# Design review: an antibody Fv against a Chryseobacterium SMI1/KNR4 family protein

Target sequence: MAEEKIEQLINLLLEGYDVSNKEEIISNCSFCYTNPDQYIANNEAEWVIEGDEDGAFEFSVTNELFNFLIRGDKIDEVHELIDESLNNALGDFPAGIKYAPDYFVWLQPKLNQEEPPLEIVELADSYSDELQLIIIEKHNLESISKLCQELRVHFRRTTPFQDK

Starting Fv: VH: EVQLVESGGGLVQPGGSLRLSCAASGFTFSDYGMHWVRQAPGKGLEWVASIYPYDGDTYYADSVKGRFTISADTSKNTAYLQMNSLRAEDTAVYYCARDLWDKYSNDYLYFDYWGQGTLVTVSS VL: DIQMTQSPSSLSASVGDRVTITCRASQDKKIRVAWYQQKPGKAPKLLIYSKNYLQSGVPSRFSGSRSGTDFTLTISSLQPEDFATYYCQQHRLGNPPTTFGQGTKVEIK

Predicted starting complex, target first:
């Protein structure tokens, strides 16, 4: 039941990515869901929760998907990482943009033009002040959001007034 | 231009009932959580109830559970609060509020749009 | 579940002062905290949400911070329009219930 939802979530998040270890990712997150203390101990991650013993599964999402996450605390540096993942299709950081919300208002319409259309979203917890983002196929947005709600993983679009 | 307009407040005796309405415009109503928050005269804010029309989920503060019912009519873009068995401590200005984020995000309960409030007075 | 104890209940300050308001959570849990400003006769206005982001249109003199169970709203240089009552609000990830602090009234000295 939970394992089936975890498999579905990982499959939807990584749709369109070239992934060699997807079954390992699913297995490790599923193991964490049923054995959170052991997963935390195996990863030397006792720091993860302190005051939220239920936080182990969300940590497993960050830990197991780390190579697919875009992380940073400066929006111009985050832009370079996003651009690199899109084969430099975006160009230079947009002039006149100062804050992350304005950047995402600029970015998301361009992602809508991709084939298939893409969405950039916050996923899970960075355990810092950094943005933690993943680019997903836009048609999976509703299904991923529902699974994240059910599995208690943070999932958020990058601006509240985005086009759908 | 998101707008929320409450109505239906008034004076009622203890044990009575009132139905509040929150008419919404300027956004896709069924995609957003809607909430009631009240404020007794000279006091702070208290969350009362929430509805998520897209899932049908409802939530209530312990102080109103069993007496109040939140509902929504998506064809009218309106949320309702049915208040039964009213008590003096229910006297307050009742605000409706909308979540900042829609159903495609699970970072809820940040109220970025509020109505003007409607006063409910429960006096013996 | 989680109660927020807000302090002080009121304070007097002058234009230009640095003002800090603290909310303490009753439990050391992973919670989200928002801050609201309310002027007399008006609905509350969202100032700060999720990871201390400023809501659109809120001046940069407002900031939030966290240390353990203590959440702090800071106004770096108080302006005449900042005399109001401030509320913190907490919730756990995406779920009611949500609770507000008792409020802090900021008055002109």

The site centers on the target's Arg152–Pro160 stretch. VH CDR-H3 lies along it and reaches the helix bearing Leu141 and Glu142, while VL meets His154 and the acidic Asp52, Glu58 and Asp125. Numbering is sequential along each chain. All structures and binding effects here are computed, and none is measured.

Each step is compared with the template, the best design so far. Residues marked VH or VL are the binder's; other numbered residues are the target's.

## 1. VH p.Lys103Tyr/p.Asn106Pro

The predicted effect is strongly negative. The variant cannot be docked reliably. In the template, VH Lys103 pairs with Glu142, and VH Asn106 hydrogen-bonds to the backbones of Val153 and Phe155. Tyrosine lacks the charge and proline lacks a backbone NH, so either could be responsible.

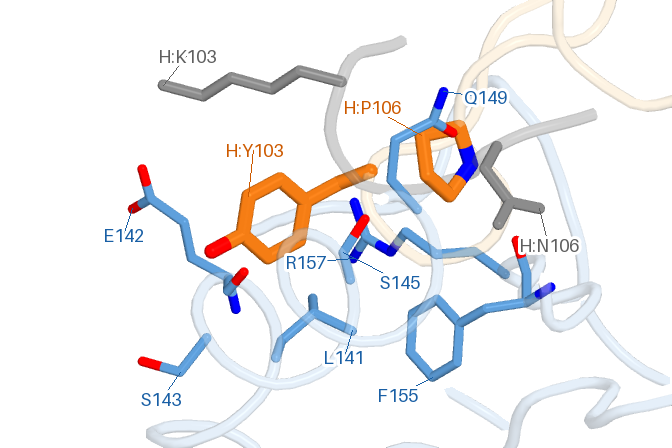
VH p.Lys103Tyr/p.Asn106Pro overlaid on the template's pose near Glu142 and Phe155, with old side chains gray, new ones orange and target residues blue. Throughout, dashed lines are the polar contacts of just the one model drawn; some don't hold up in repeat predictions, and the text doesn't count them.

## 2. VH p.Asp107Leu and VL p.Leu93Val

This pair also has a large negative predicted effect, and its pose is too uncertain to read. Leucine cannot reproduce the salt bridge from VH Asp107 to Arg156, and valine may fall short of VL Leu93's packing against Arg152, Val153 and His154.

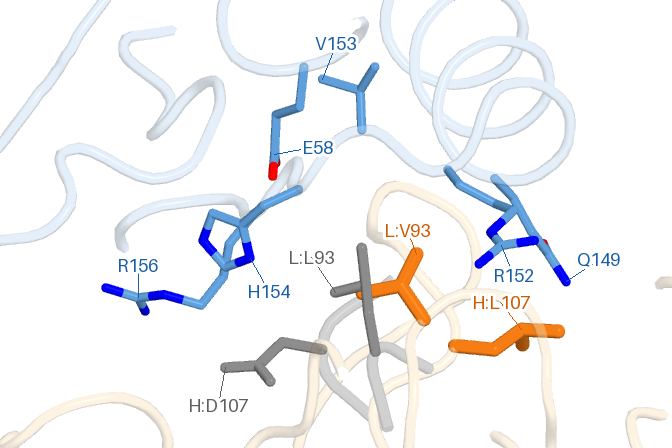
VH p.Asp107Leu and VL p.Leu93Val beside Arg152, His154 and Arg156.

## 3. VH p.Asp31Tyr/p.Trp101Gly

The prediction is sharply negative. VH Tyr31 reaches Phe161, where aspartate had no lasting contact. However, VH Gly101 gives up all of tryptophan's packing from Arg156 to Pro160, and neighboring CDR-H3 contacts disappear. Removing the side chain without a replacement interaction probably loosens the loop.

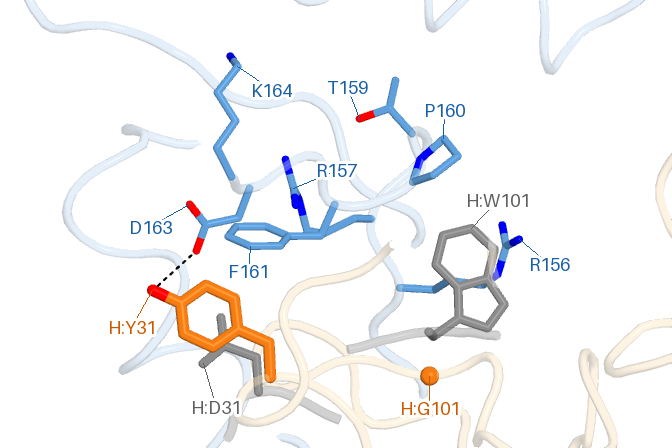
VH p.Asp31Tyr/p.Trp101Gly with Arg156, Pro160 and Phe161.

## 4. VL p.Lys29Tyr/p.Arg32Leu

Predicted binding suffers a large negative effect. VL Tyr29 rests against Asp52, whereas lysine only grazed Gly51, but VL Leu32 loses arginine's hydrogen bond to His154. Stripping two positive charges from CDR-L1 probably suits the nearby acidic surface poorly.

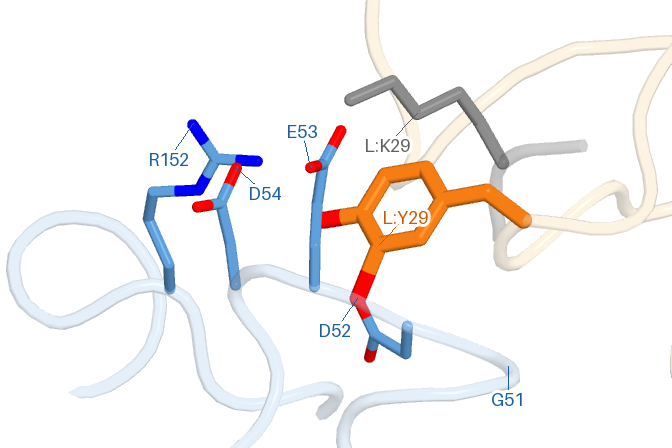
VL p.Lys29Tyr near Gly51 and Asp52.

## 5. VH p.Tyr104Phe and VL p.Gly94Phe

The predicted effect is positive, and this variant becomes the template. VH Phe104 keeps tyrosine's contacts with Leu141, Glu142 and Arg157. VL Phe94 lays a ring against Gln149, Arg152 and Val153, where glycine offered almost nothing. That added packing is a plausible benefit, though the mutations are not separated and VL Arg32 loses its bond to His154.

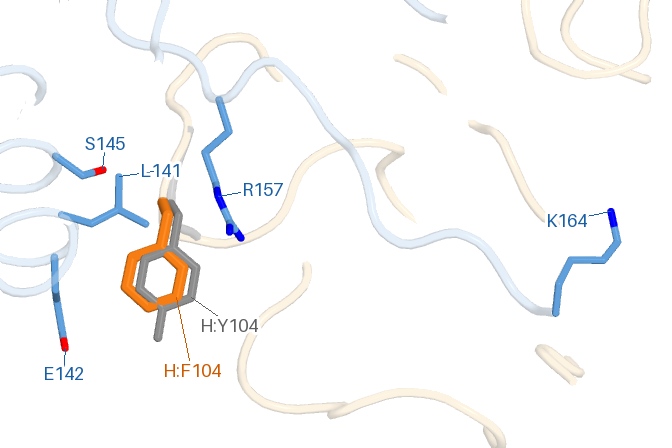
VH p.Tyr104Phe against Leu141, Glu142 and Arg157.

## 6. VL p.Leu54Asn/p.Phe94Tyr

Here the predicted effect is negative. VL position 54 only brushes Pro101 with either residue. VL Tyr94 stops packing on Gln149 but hydrogen-bonds to Glu58 and the backbones of Val153 and His154. The contacts do not explain the decline, although burying a hydroxyl can cost more than its bonds repay.

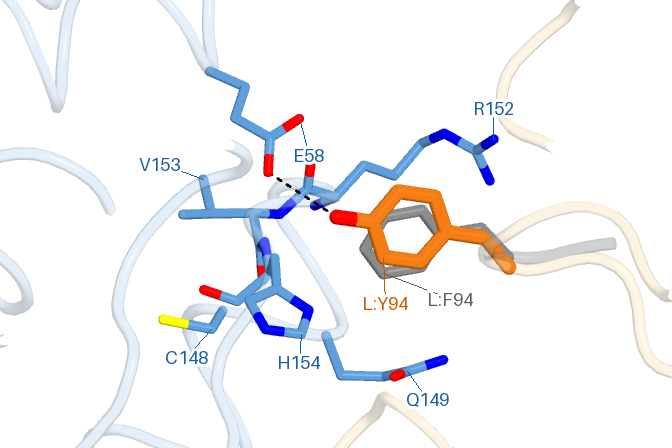
VL p.Phe94Tyr among Glu58, Arg152, Val153 and His154.

## 7. VH p.Arg98Tyr/p.Asp107Ala

The pair is predicted to be strongly negative. VH Arg98 was marginal at Phe161, and tyrosine holds no contact. VH Ala107 loses both the packing on His154 and the salt bridge to Arg156. With step 2, this suggests the aspartate matters, although neither step changes it alone.

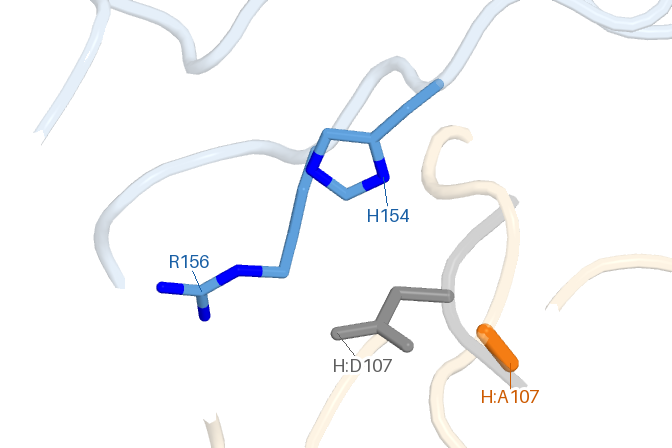
VH p.Asp107Ala facing His154 and Arg156.

## 8. VL p.Ile31Val/p.Tyr53Phe

A positive predicted effect carries both mutations into the template. VL position 31 has no persistent target contact before or after. VL Phe53 gives up tyrosine's hydrogen bond to Glu122, keeps Leu131 and Arg156, and adds Ala100 and Pro101. This largely nonpolar patch may prefer a plain ring. CDR-L1 also gains contacts with Gly51 and Tyr127.

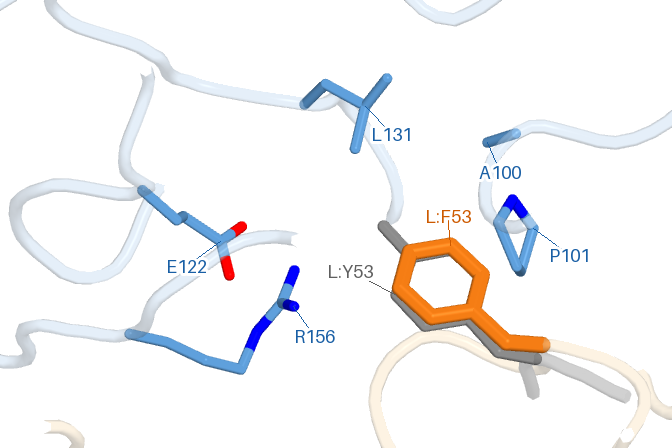
VL p.Tyr53Phe with Ala100, Pro101, Glu122 and Leu131.

## 9. VH p.Ser105Asn and VL p.Asn52Thr

The modelled effect is negative. VH Asn105 keeps serine's bond to the Arg157 backbone and now packs against that residue too. Meanwhile, VH Asp102 loses its salt bridge to Arg157, and VH Phe104 leaves Leu141 and Arg157, so the larger side chain may crowd its neighbors. VL position 52 stays at the fringe of Asp129.

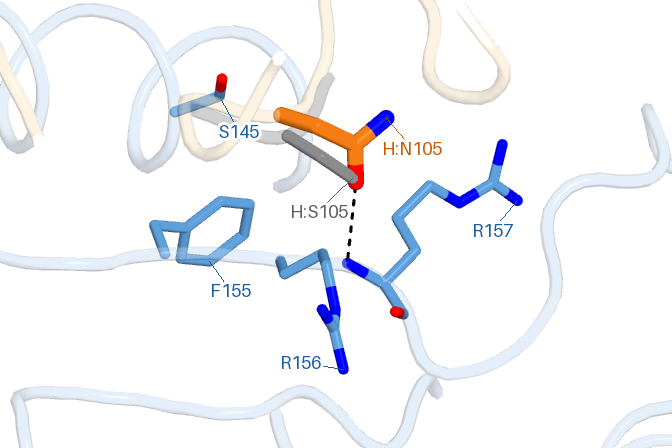
VH p.Ser105Asn beside Arg156 and Arg157.

## 10. VH p.Phe104Tyr and VL p.Tyr49His

The predicted effect is neutral, and the template stands. Either ring at VH 104 packs on Leu141, Glu142 and Arg157, while the VL framework mutation loses only a faint touch on Pro101. The apparent indifference to the hydroxyl hints that VL Phe94 drove step 5.

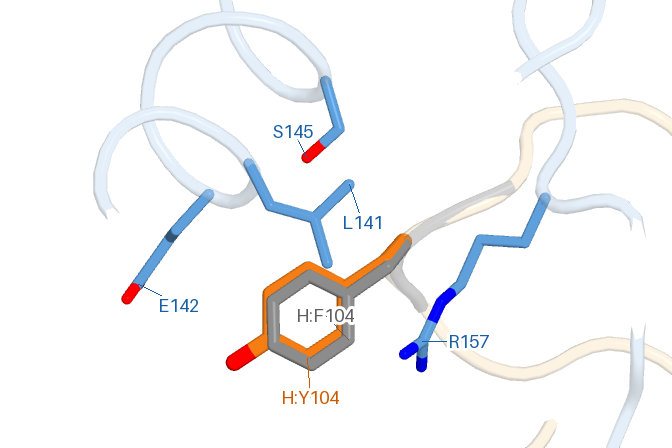
VH p.Phe104Tyr against Leu141, Glu142 and Arg157.

## 11. VH p.Asp31Tyr/p.Trp101Asp

The prediction is positive, giving a new template. VH Tyr31 again packs on Phe161. VH Asp101 trades tryptophan's broad packing for a salt bridge with Arg156, and VH Tyr32 and VH Asp102 gain hydrogen bonds to the Phe161 backbone. Step 3 had the same tyrosine on an earlier template, so the contrast suggests that charge pairing can compensate for the lost ring where glycine cannot.

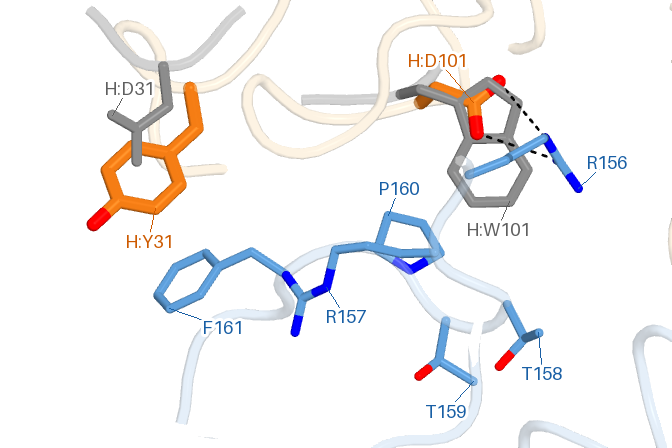
VH p.Asp31Tyr/p.Trp101Asp with Arg156, Pro160 and Phe161.

## 12. VL p.Lys51Arg/p.Phe94Gln

These mutations have a strongly negative predicted effect. VL Arg51 retains the Glu122 salt bridge but loses lysine's hydrogen bonds to Ser126 and the Glu130 backbone, so charge alone seems insufficient. VL Gln94 keeps Arg152 but loses Val153. Both losses may contribute.

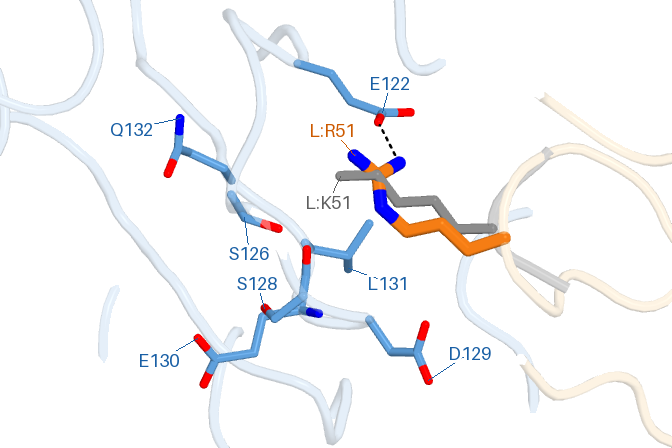
VL p.Lys51Arg among Glu122, Ser126, Asp129 and Glu130.

## 13. VH p.Thr28Gln and VL p.Phe94Leu

For this pair, the computed effect is negative. VH Gln28 still meets Phe161 but lacks threonine's hydrogen bond to Asp163. VL Leu94, like glutamine, touches Arg152 and misses Val153, suggesting that a nonpolar side chain here also needs the ring's size and shape.

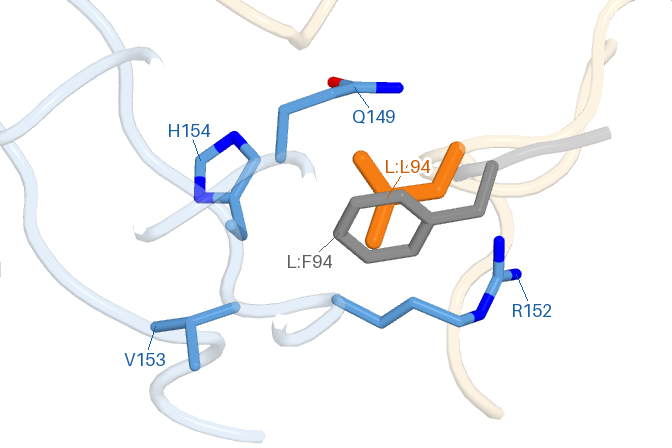
VL p.Phe94Leu beside Arg152 and Val153.

## 14. VH p.Asp101Arg/p.Asp102Ser

The predicted effect is negative and large. VH Arg101 loses the Arg156 salt bridge and merely skims Gln149. VH Ser102 loses the Arg157 salt bridge and the contacts with Pro160 and Phe161. Replacing two acids, one with a base, probably destroys the charge match with these arginines.

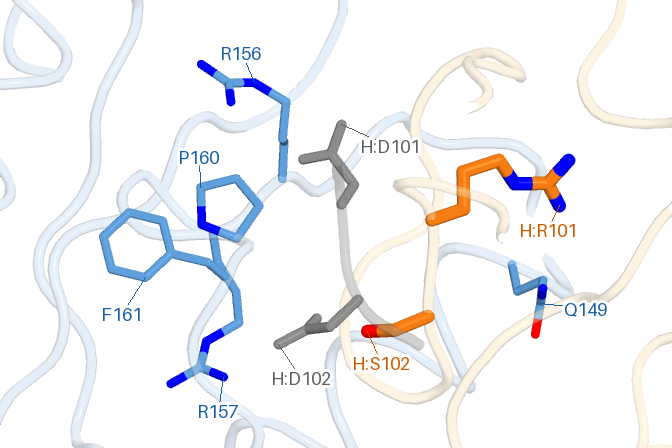
VH p.Asp101Arg/p.Asp102Ser near Arg156, Arg157 and Phe161.

## The final design and what the target favors

The step 11 template is the best overall, predicted to bind far better than the start and with a confidently modelled interface. It carries VH p.Asp31Tyr/p.Trp101Asp/p.Tyr104Phe and VL p.Ile31Val/p.Tyr53Phe/p.Gly94Phe.

Final Fv: VH: EVQLVESGGGLVQPGGSLRLSCAASGFTFSYYGMHWVRQAPGKGLEWVASIYPYDGDTYYADSVKGRFTISADTSKNTAYLQMNSLRAEDTAVYYCARDLDDKFSNDYLYFDYWGQGTLVTVSS VL: DIQMTQSPSSLSASVGDRVTITCRASQDKKVRVAWYQQKPGKAPKLLIYSKNFLQSGVPSRFSGSRSGTDFTLTISSLQPEDFATYYCQQHRLFNPPTTFGQGTKVEIK

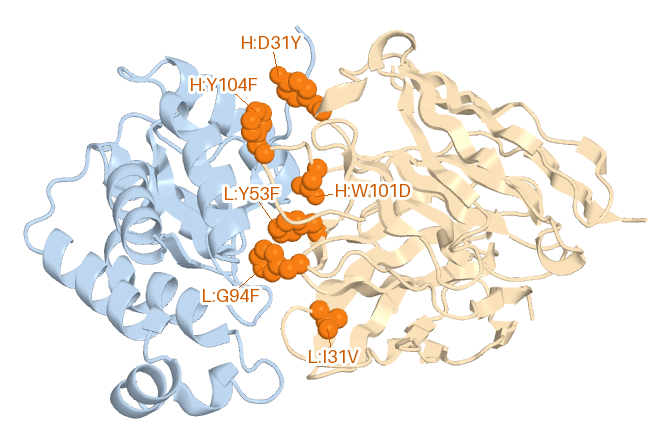
The final complex, with the target pale blue, the binder pale orange and side chains that differ from the start as orange spheres.

The predictions favor aspartates at VH 101, 102 and 107, facing Arg156, Arg157 and His154, with VH Ser105 and VH Asn106 bonding to the target's backbone. On the acidic side they favor positive residues: VL Lys30 at Asp52 and Glu58, VL Arg32 at Asp125, and VL Lys51 at Glu122.

Rings supply the packing: VH Tyr31 on Phe161, phenylalanine or tyrosine at VH 104 by Leu141, VL Phe53 on Pro101 and Leu131, and VL Phe94 on Arg152 and Val153.

The predictions disfavor removing these charges, glycine or arginine at VH 101, proline at VH 106, and replacing VL Phe94, even with tyrosine. Every mutation came with a partner, so each single-position preference remains an inference.